Designing a nanobody against a phage tail assembly chaperone-like domain

The target is a small bacterial protein containing a phage tail assembly chaperone-like domain. The site addressed here spans helices and the loops beside them, and offers a mixture of aromatic, aliphatic and charged side chains. The binder is a nanobody of 116 residues. The structures and binding effects that follow, however reasonable they look, are computed and have not been measured.

Target sequence: MPCDPPAPQLTWDDIRARRDALLRSSDWTQLNDVPMDPALRSAWAQYRQALRDIPQVFSDPADVVWPEPPVSVTSG

Starting nanobody: QVQLQESGGGLVQAGGSLRLSCVASGRISSSDEMVWFRQAPGKERKFVAAIYDKFTGYAESVKGRFTISRDNAKNTVHLQMNSLKPEDTAVYYCHSFDFRTGAEYWGKGTQVTVSS

Residues are numbered sequentially along each chain, not by an antibody scheme. On the target, one helical stretch presents Arg18 through Trp28, a loop carries Leu31 through Met36, another helical stretch supplies Leu40, Trp44 and Tyr47, and the tail contributes Pro69 through Ser72. Each step makes replacements in the template, the best design up to that point, and is judged against it. Replacements are always in the binder.

The first step is Tyr52Phe in CDR2, where the tyrosine rests against the target's Trp44 and Pro69. In a word, the prediction is worse. The variant has no reliable modelled pose, so its contacts cannot be read. Since only a hydroxyl is removed, that group presumably helps to seat the ring. The tyrosine stays.

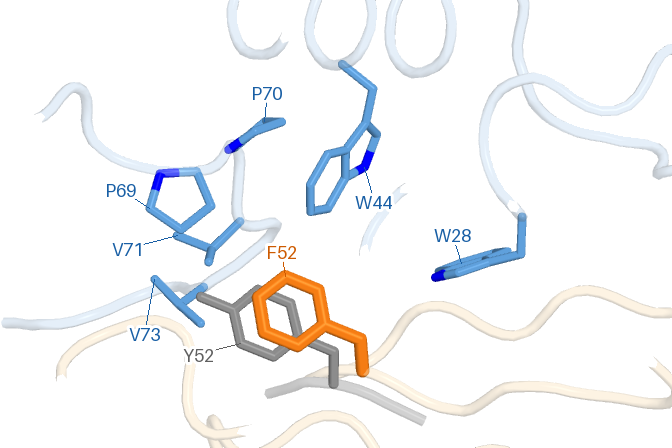
Tyr52Phe near target Trp44, Pro69 and Pro70, with the old side chain gray, the new one orange and target residues blue, as in all the close-ups. Dashes in these pictures mark polar contacts in a single prediction; the description keeps to bonds found in a majority of the models.

The next step pairs Phe55Val with Tyr58Trp, both in CDR2. Phe55 lies against target Leu40 and Val71, while Tyr58 only grazes the target's Asp33, Val34 and Pro35. With this pair, the binder is expected to hold the target much as before. Val55 meets Leu40 and Ser72, binder Asp53 moves against Val71, and Trp58 remains peripheral. Contacts seem to be exchanged with little net gain, and neither replacement is kept.

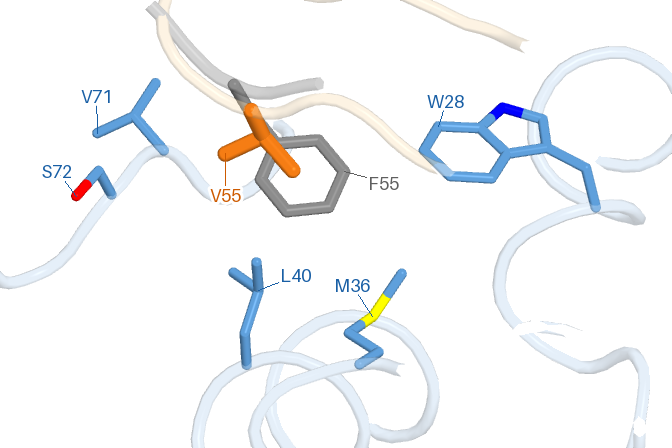
Phe55Val beside target Leu40, Val71 and Ser72.

Ala59Val enlarges a CDR2 residue that scarcely reaches target Asp33 and Val34. The result: a better predicted binder. The valine packs against Asp33, its extra methyl groups probably closing a small gap beside the target loop. Val59 enters the template.

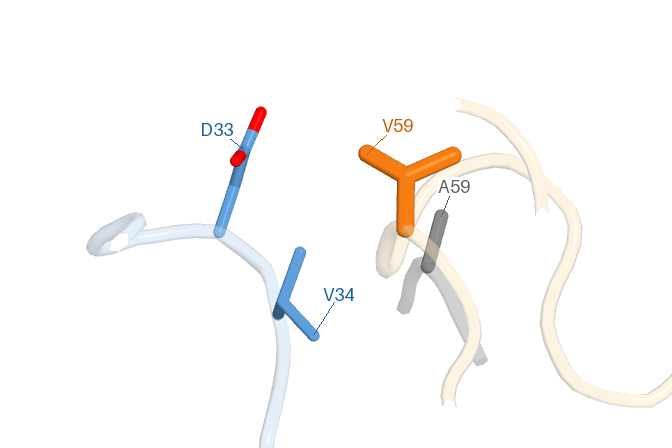
Ala59Val beside target Asp33 and Val34.

Glu104Tyr alters the CDR3 residue that forms a salt bridge with target Arg24. Summed up briefly, the computed outcome is far worse. No convincing complex emerges. A neutral ring cannot supply the countercharge that glutamate offers the arginine, which is the likely cause, and the template is unchanged.

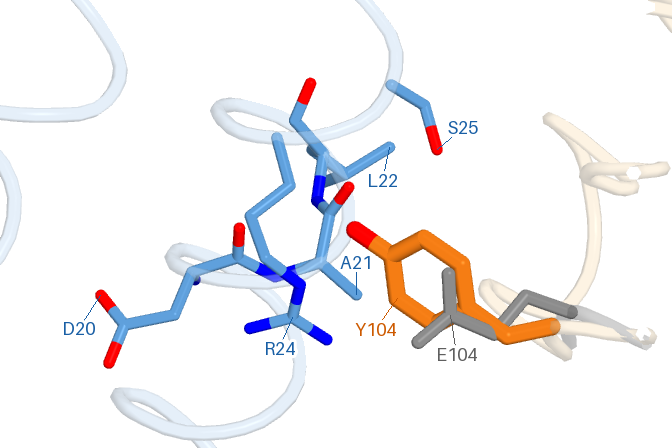
Glu104Tyr, overlaid on the template's pose, near target Ala21, Arg24 and Ser25.

Tyr52Asp returns to the CDR2 tyrosine, which in this template leans on target Trp44. With aspartate there, the binder is predicted to bind far less avidly. Its placement becomes uncertain. Phenylalanine at least preserved the ring, whereas aspartate removes it and brings a charge to a nonpolar patch, which may explain the larger loss. Tyr52 is retained.

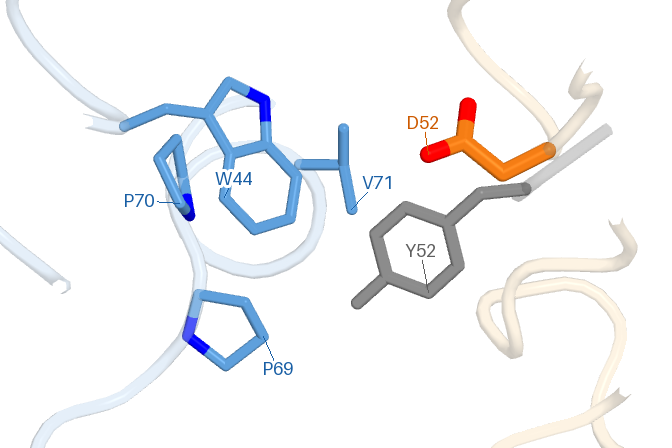
Tyr52Asp near target Trp44, Pro69, Pro70 and Val71.

Gly57Asp and Tyr58Leu are made together in CDR2. The glycine lies just within reach of target Trp28, and the tyrosine skirts the loop from Asp33 to Pro35. The forecast: a much worse binder. There is no dependable pose, and the pair is discarded. A carboxylate beside Trp28 could be costly, as could losing the ring at 58, but the effects cannot be separated.

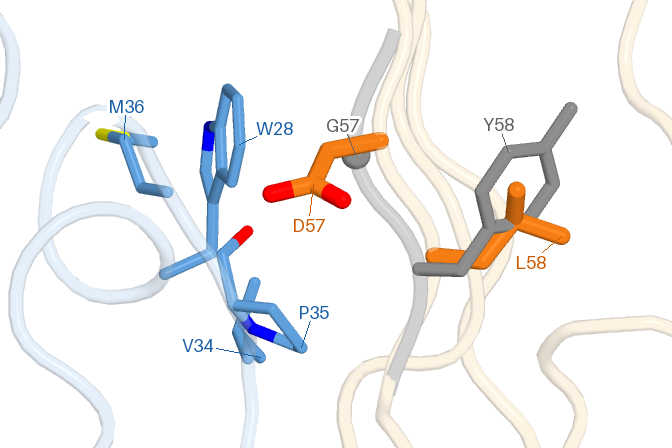
Gly57Asp and Tyr58Leu, overlaid on the template's pose, near target Trp28, Val34, Pro35 and Met36.

Phe97Tyr adds a hydroxyl to a CDR3 ring that sits on the target helix at Ala21, Leu22 and Ser25. The short verdict on predicted binding is far worse. The variant finds no well-defined position on the target. The ring probably fits too snugly to accept an oxygen that needs both room and a hydrogen-bond partner. Phe97 remains.

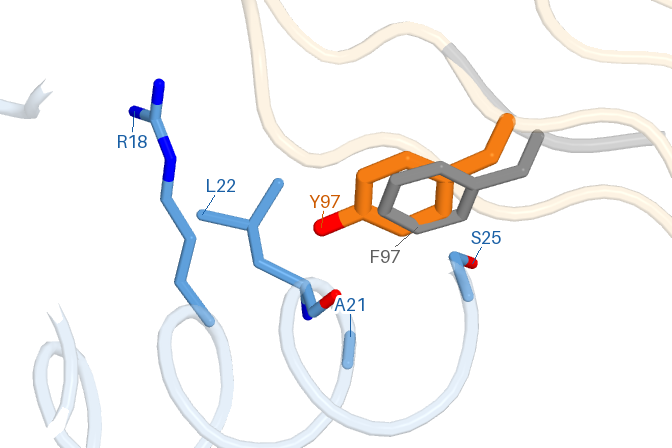
Phe97Tyr near target Arg18, Ala21, Leu22 and Ser25.

Glu104Thr puts a small polar residue in place of the binder's partner for target Arg24. With this replacement, binding is expected to be far weaker. The pose is again unresolved. Two very different neutral side chains now give the same result, suggesting that the charge is what matters, and the glutamate is kept.

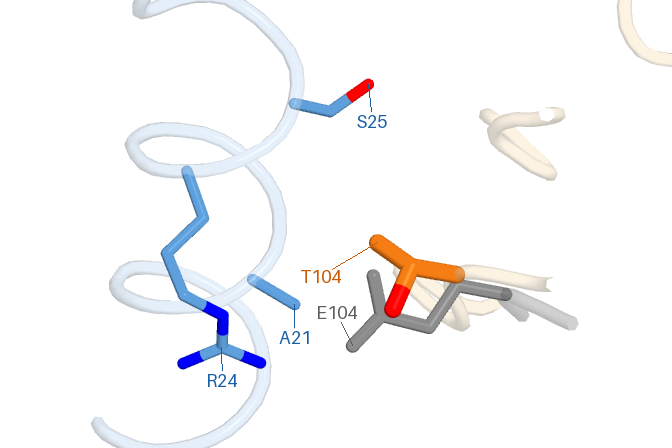
Glu104Thr near target Ala21, Arg24 and Ser25.

Asp53Asn neutralizes a CDR2 residue that only brushes target Ser72. The outcome: essentially no change in modelled binding. The asparagine makes no lasting contact, so in this template there appears to be little to lose at the position. Asp53 stays.

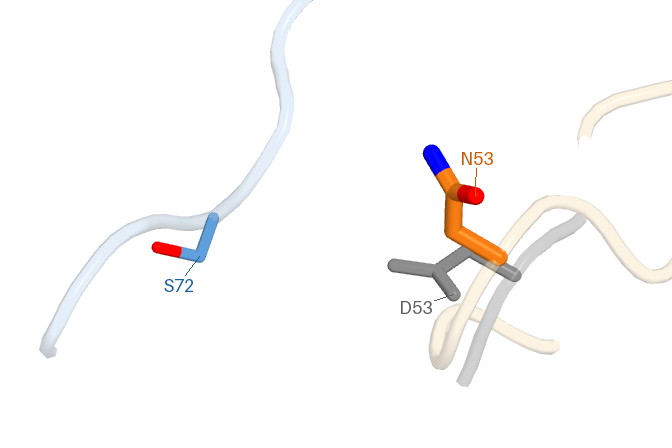
Asp53Asn near target Ser72.

Phe99Trp enlarges a CDR3 ring nestled among target Leu22, Ser25, Ser26, Trp44, Tyr47 and Pro69. Put in one word, the predicted effect is worse. Tryptophan touches the same residues, so the contacts alone do not explain the loss. The pocket may already be filled by phenylalanine, which is retained.

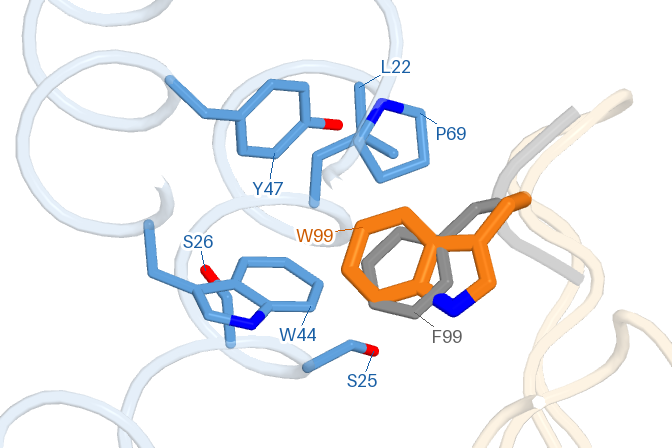
Phe99Trp among target Leu22, Ser25, Ser26, Trp44, Tyr47 and Pro69.

Phe97Tyr is next combined with Arg100Lys in CDR3. Phe97 covers target Ala21, Leu22 and Ser25, and Arg100 has a backbone hydrogen bond with target Arg18. With both replacements, the binder is predicted to bind much less avidly. No trustworthy pose is obtained, and neither is kept. Tyr97 alone produced a similar loss, so little can be learned about the lysine.

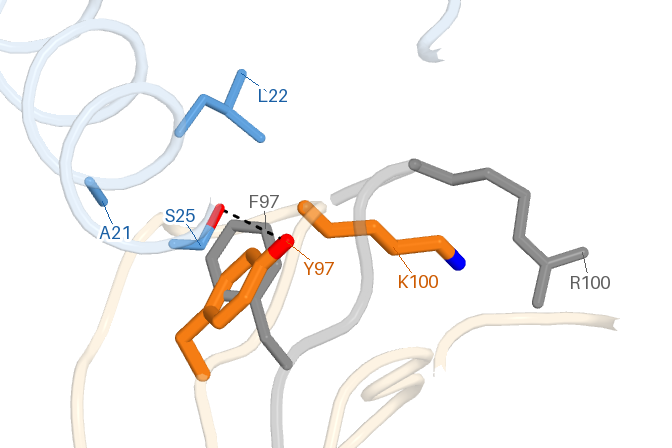
Phe97Tyr and Arg100Lys, with target Ala21, Leu22 and Ser25.

Glu33Gln in CDR1 is paired with Gly57Phe in CDR2. The binder's Glu33 touches target Ser25 and hydrogen-bonds to Trp28, which Gly57 hardly reaches. The prediction: a far better binder. Gln33 keeps the bond to Trp28, packs against that residue and gains a hydrogen bond to the backbone of Ser25. Phe57 spreads over Trp28, Met36 and Leu40, apparently covering a hydrophobic patch that glycine left open. This step cannot divide the credit, and both replacements join the template.

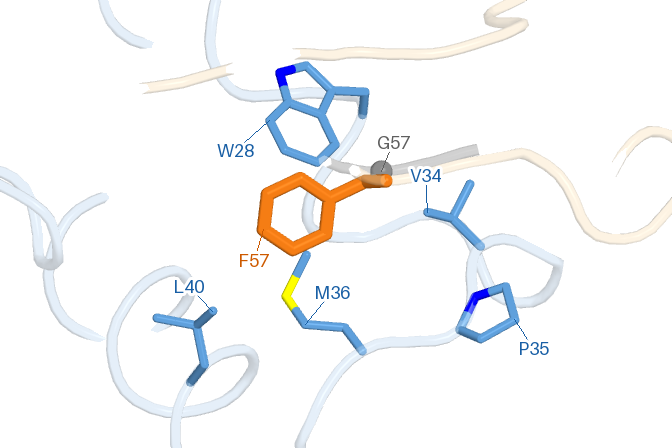
Gly57Phe beside target Trp28, Met36 and Leu40.

Gly102Leu adds a side chain at a CDR3 position with no persistent target contact. In a word, the computed effect is neutral. Leucine reaches target Arg18 and Leu22, but the backbone hydrogen bond between binder Arg100 and Arg18 disappears. The gain and loss plausibly cancel, and Gly102 stays.

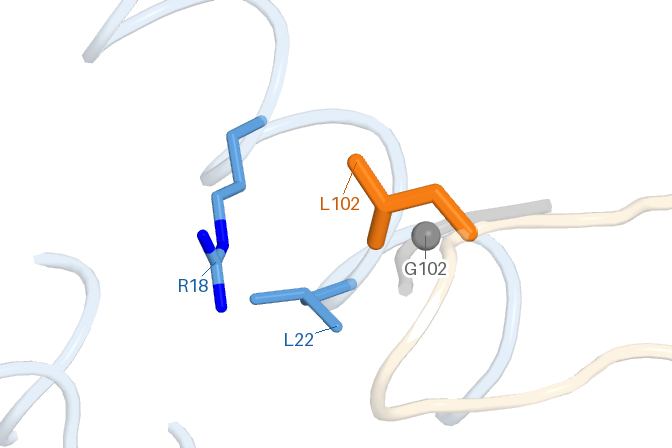
Gly102Leu beside target Arg18 and Leu22.

Arg100Gln changes the CDR3 residue that makes that backbone bond with target Arg18. With glutamine, the binder is expected to bind about as well as before. The bond survives, and binder Phe55 comes against target Val71. The interaction evidently does not require an arginine side chain, but with no clear gain the template keeps Arg100.

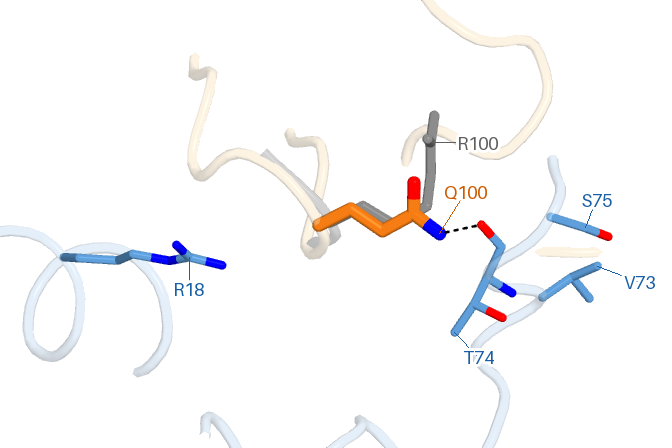
Arg100Gln with target Arg18, Val73, Thr74 and Ser75.

Phe55Met replaces a CDR2 ring that, in the present template, has no stable contact with the target. The result: stronger predicted binding. Methionine packs against target Leu40 and Ser72, and its neighbors engage the tail: binder Tyr52 hydrogen-bonds to the backbone of Pro70, while Asp53 packs on Val71 and bonds to the backbone of Ser72. A long, flexible side chain may let the tail settle where a rigid ring does not. Valine reached the same target residues without a gain, though in an earlier template and alongside another replacement. Met55 is carried forward.

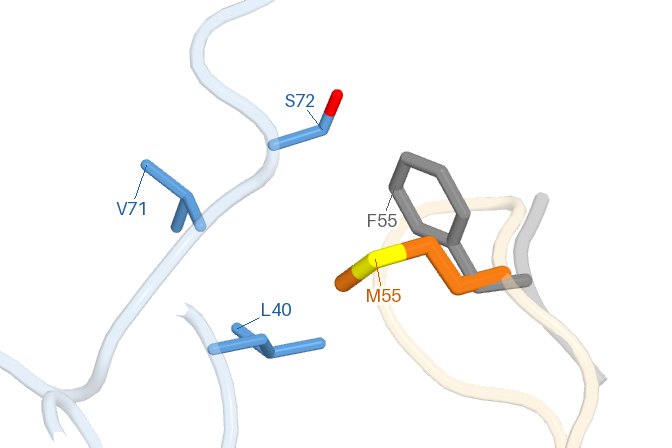
Phe55Met beside target Leu40, Val71 and Ser72.

Gln33Glu restores the original CDR1 residue, replacing an amide that bonds to the target's Ser25 backbone and both bonds to and packs on Trp28. The one-word summary of the prediction is worse. Glutamate keeps only the hydrogen bond to Trp28. An amide can donate to a backbone carbonyl and a carboxylate cannot, which probably accounts for the difference. Gln33 stays, now shown to contribute in its own right in the model.

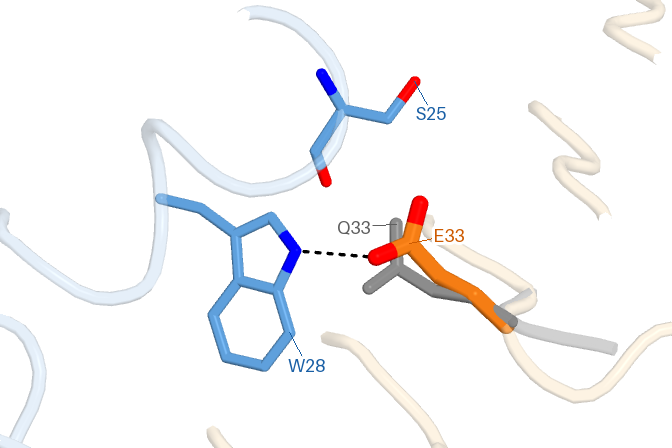
Gln33Glu beside target Ser25 and Trp28.

Gln33Leu is made together with Asp53Ser. The binder's Gln33 engages target Ser25 and Trp28, and its Asp53 holds target Val71 and Ser72. With this pair, the binder is predicted to bind less avidly. Leucine packs on Ser25 and Trp28 but cannot hydrogen-bond through its side chain, and serine loses hold of the tail. Either loss could be responsible, since Asp53 is more involved here than when asparagine was tried. Neither replacement is adopted.

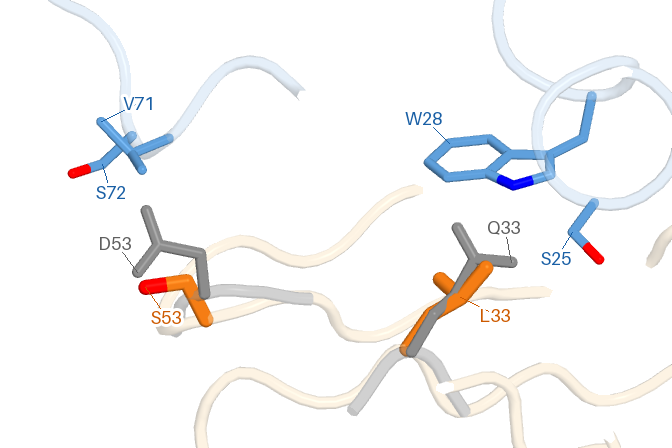
Gln33Leu and Asp53Ser with target Ser25, Trp28, Val71 and Ser72.

Tyr58Phe in CDR2 accompanies Phe99Gln in CDR3. Tyr58 lies at the fringe of the target loop from Asp33 to Pro35, while Phe99 occupies the pocket lined by target Leu22, Trp44, Tyr47 and their neighbors. The computed outcome: a worse binder. Phe58 is as peripheral as the tyrosine, but Gln99 retains contact only with Pro69. The vacated pocket is the likelier cause, although the replacements are not tested separately. The template stands.

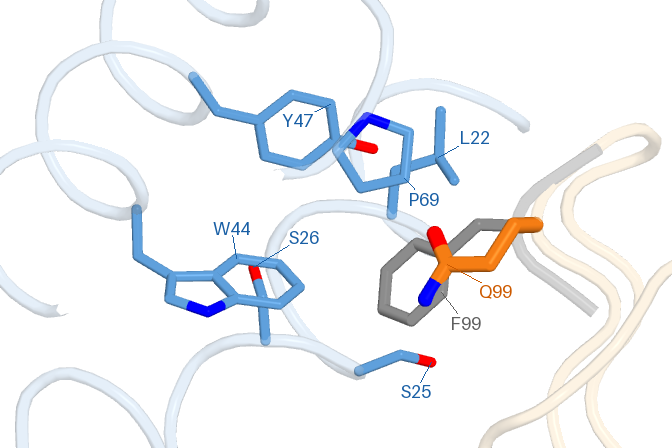
Phe99Gln with target Leu22, Ser25, Ser26, Trp44, Tyr47 and Pro69.

The best design overall carries Glu33Gln, Phe55Met, Gly57Phe and Ala59Val. It is predicted to bind far better than the starting nanobody, and its interface is modelled with confidence.

Final nanobody: QVQLQESGGGLVQAGGSLRLSCVASGRISSSDQMVWFRQAPGKERKFVAAIYDKMTFYVESVKGRFTISRDNAKNTVHLQMNSLKPEDTAVYYCHSFDFRTGAEYWGKGTQVTVSS

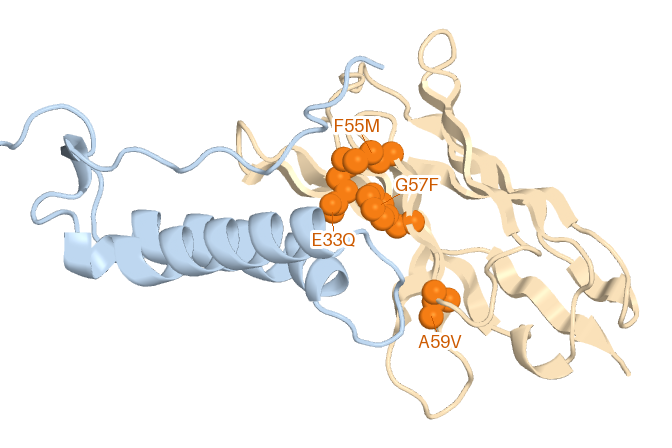
The final complex, with the target pale blue, the binder pale orange and the side chains that differ from the start as orange spheres.

Against this target, the predictions favor closely fitted aromatic rings supported by well-placed polar groups. In CDR3, they favor phenylalanine at 97 on the target helix, phenylalanine at 99 in the pocket by target Trp44, and an acidic residue at 104 facing target Arg24. Position 100 works through a backbone bond and accepts glutamine as well as arginine.

Around target Trp28, the preferred arrangement is an amide at binder position 33 and a hydrophobic ring at 57, though the latter was never tested alone. Binder Phe47, Ala50 and Glu60, none of them varied, also lie against Trp28 or the adjoining loop, where valine at 59 is preferred to alanine. The target's tail is best held by tyrosine at 52, with both ring and hydroxyl, and flexible methionine at 55, with Asp53 between them.

The predictions argue against neutralizing 104, adding a hydroxyl at 97, making 99 larger or polar, and placing an acid at 33, 52 or possibly 57. Extra bulk at 102 brings no predicted benefit, a reminder that a new contact is worth little if it displaces an existing one.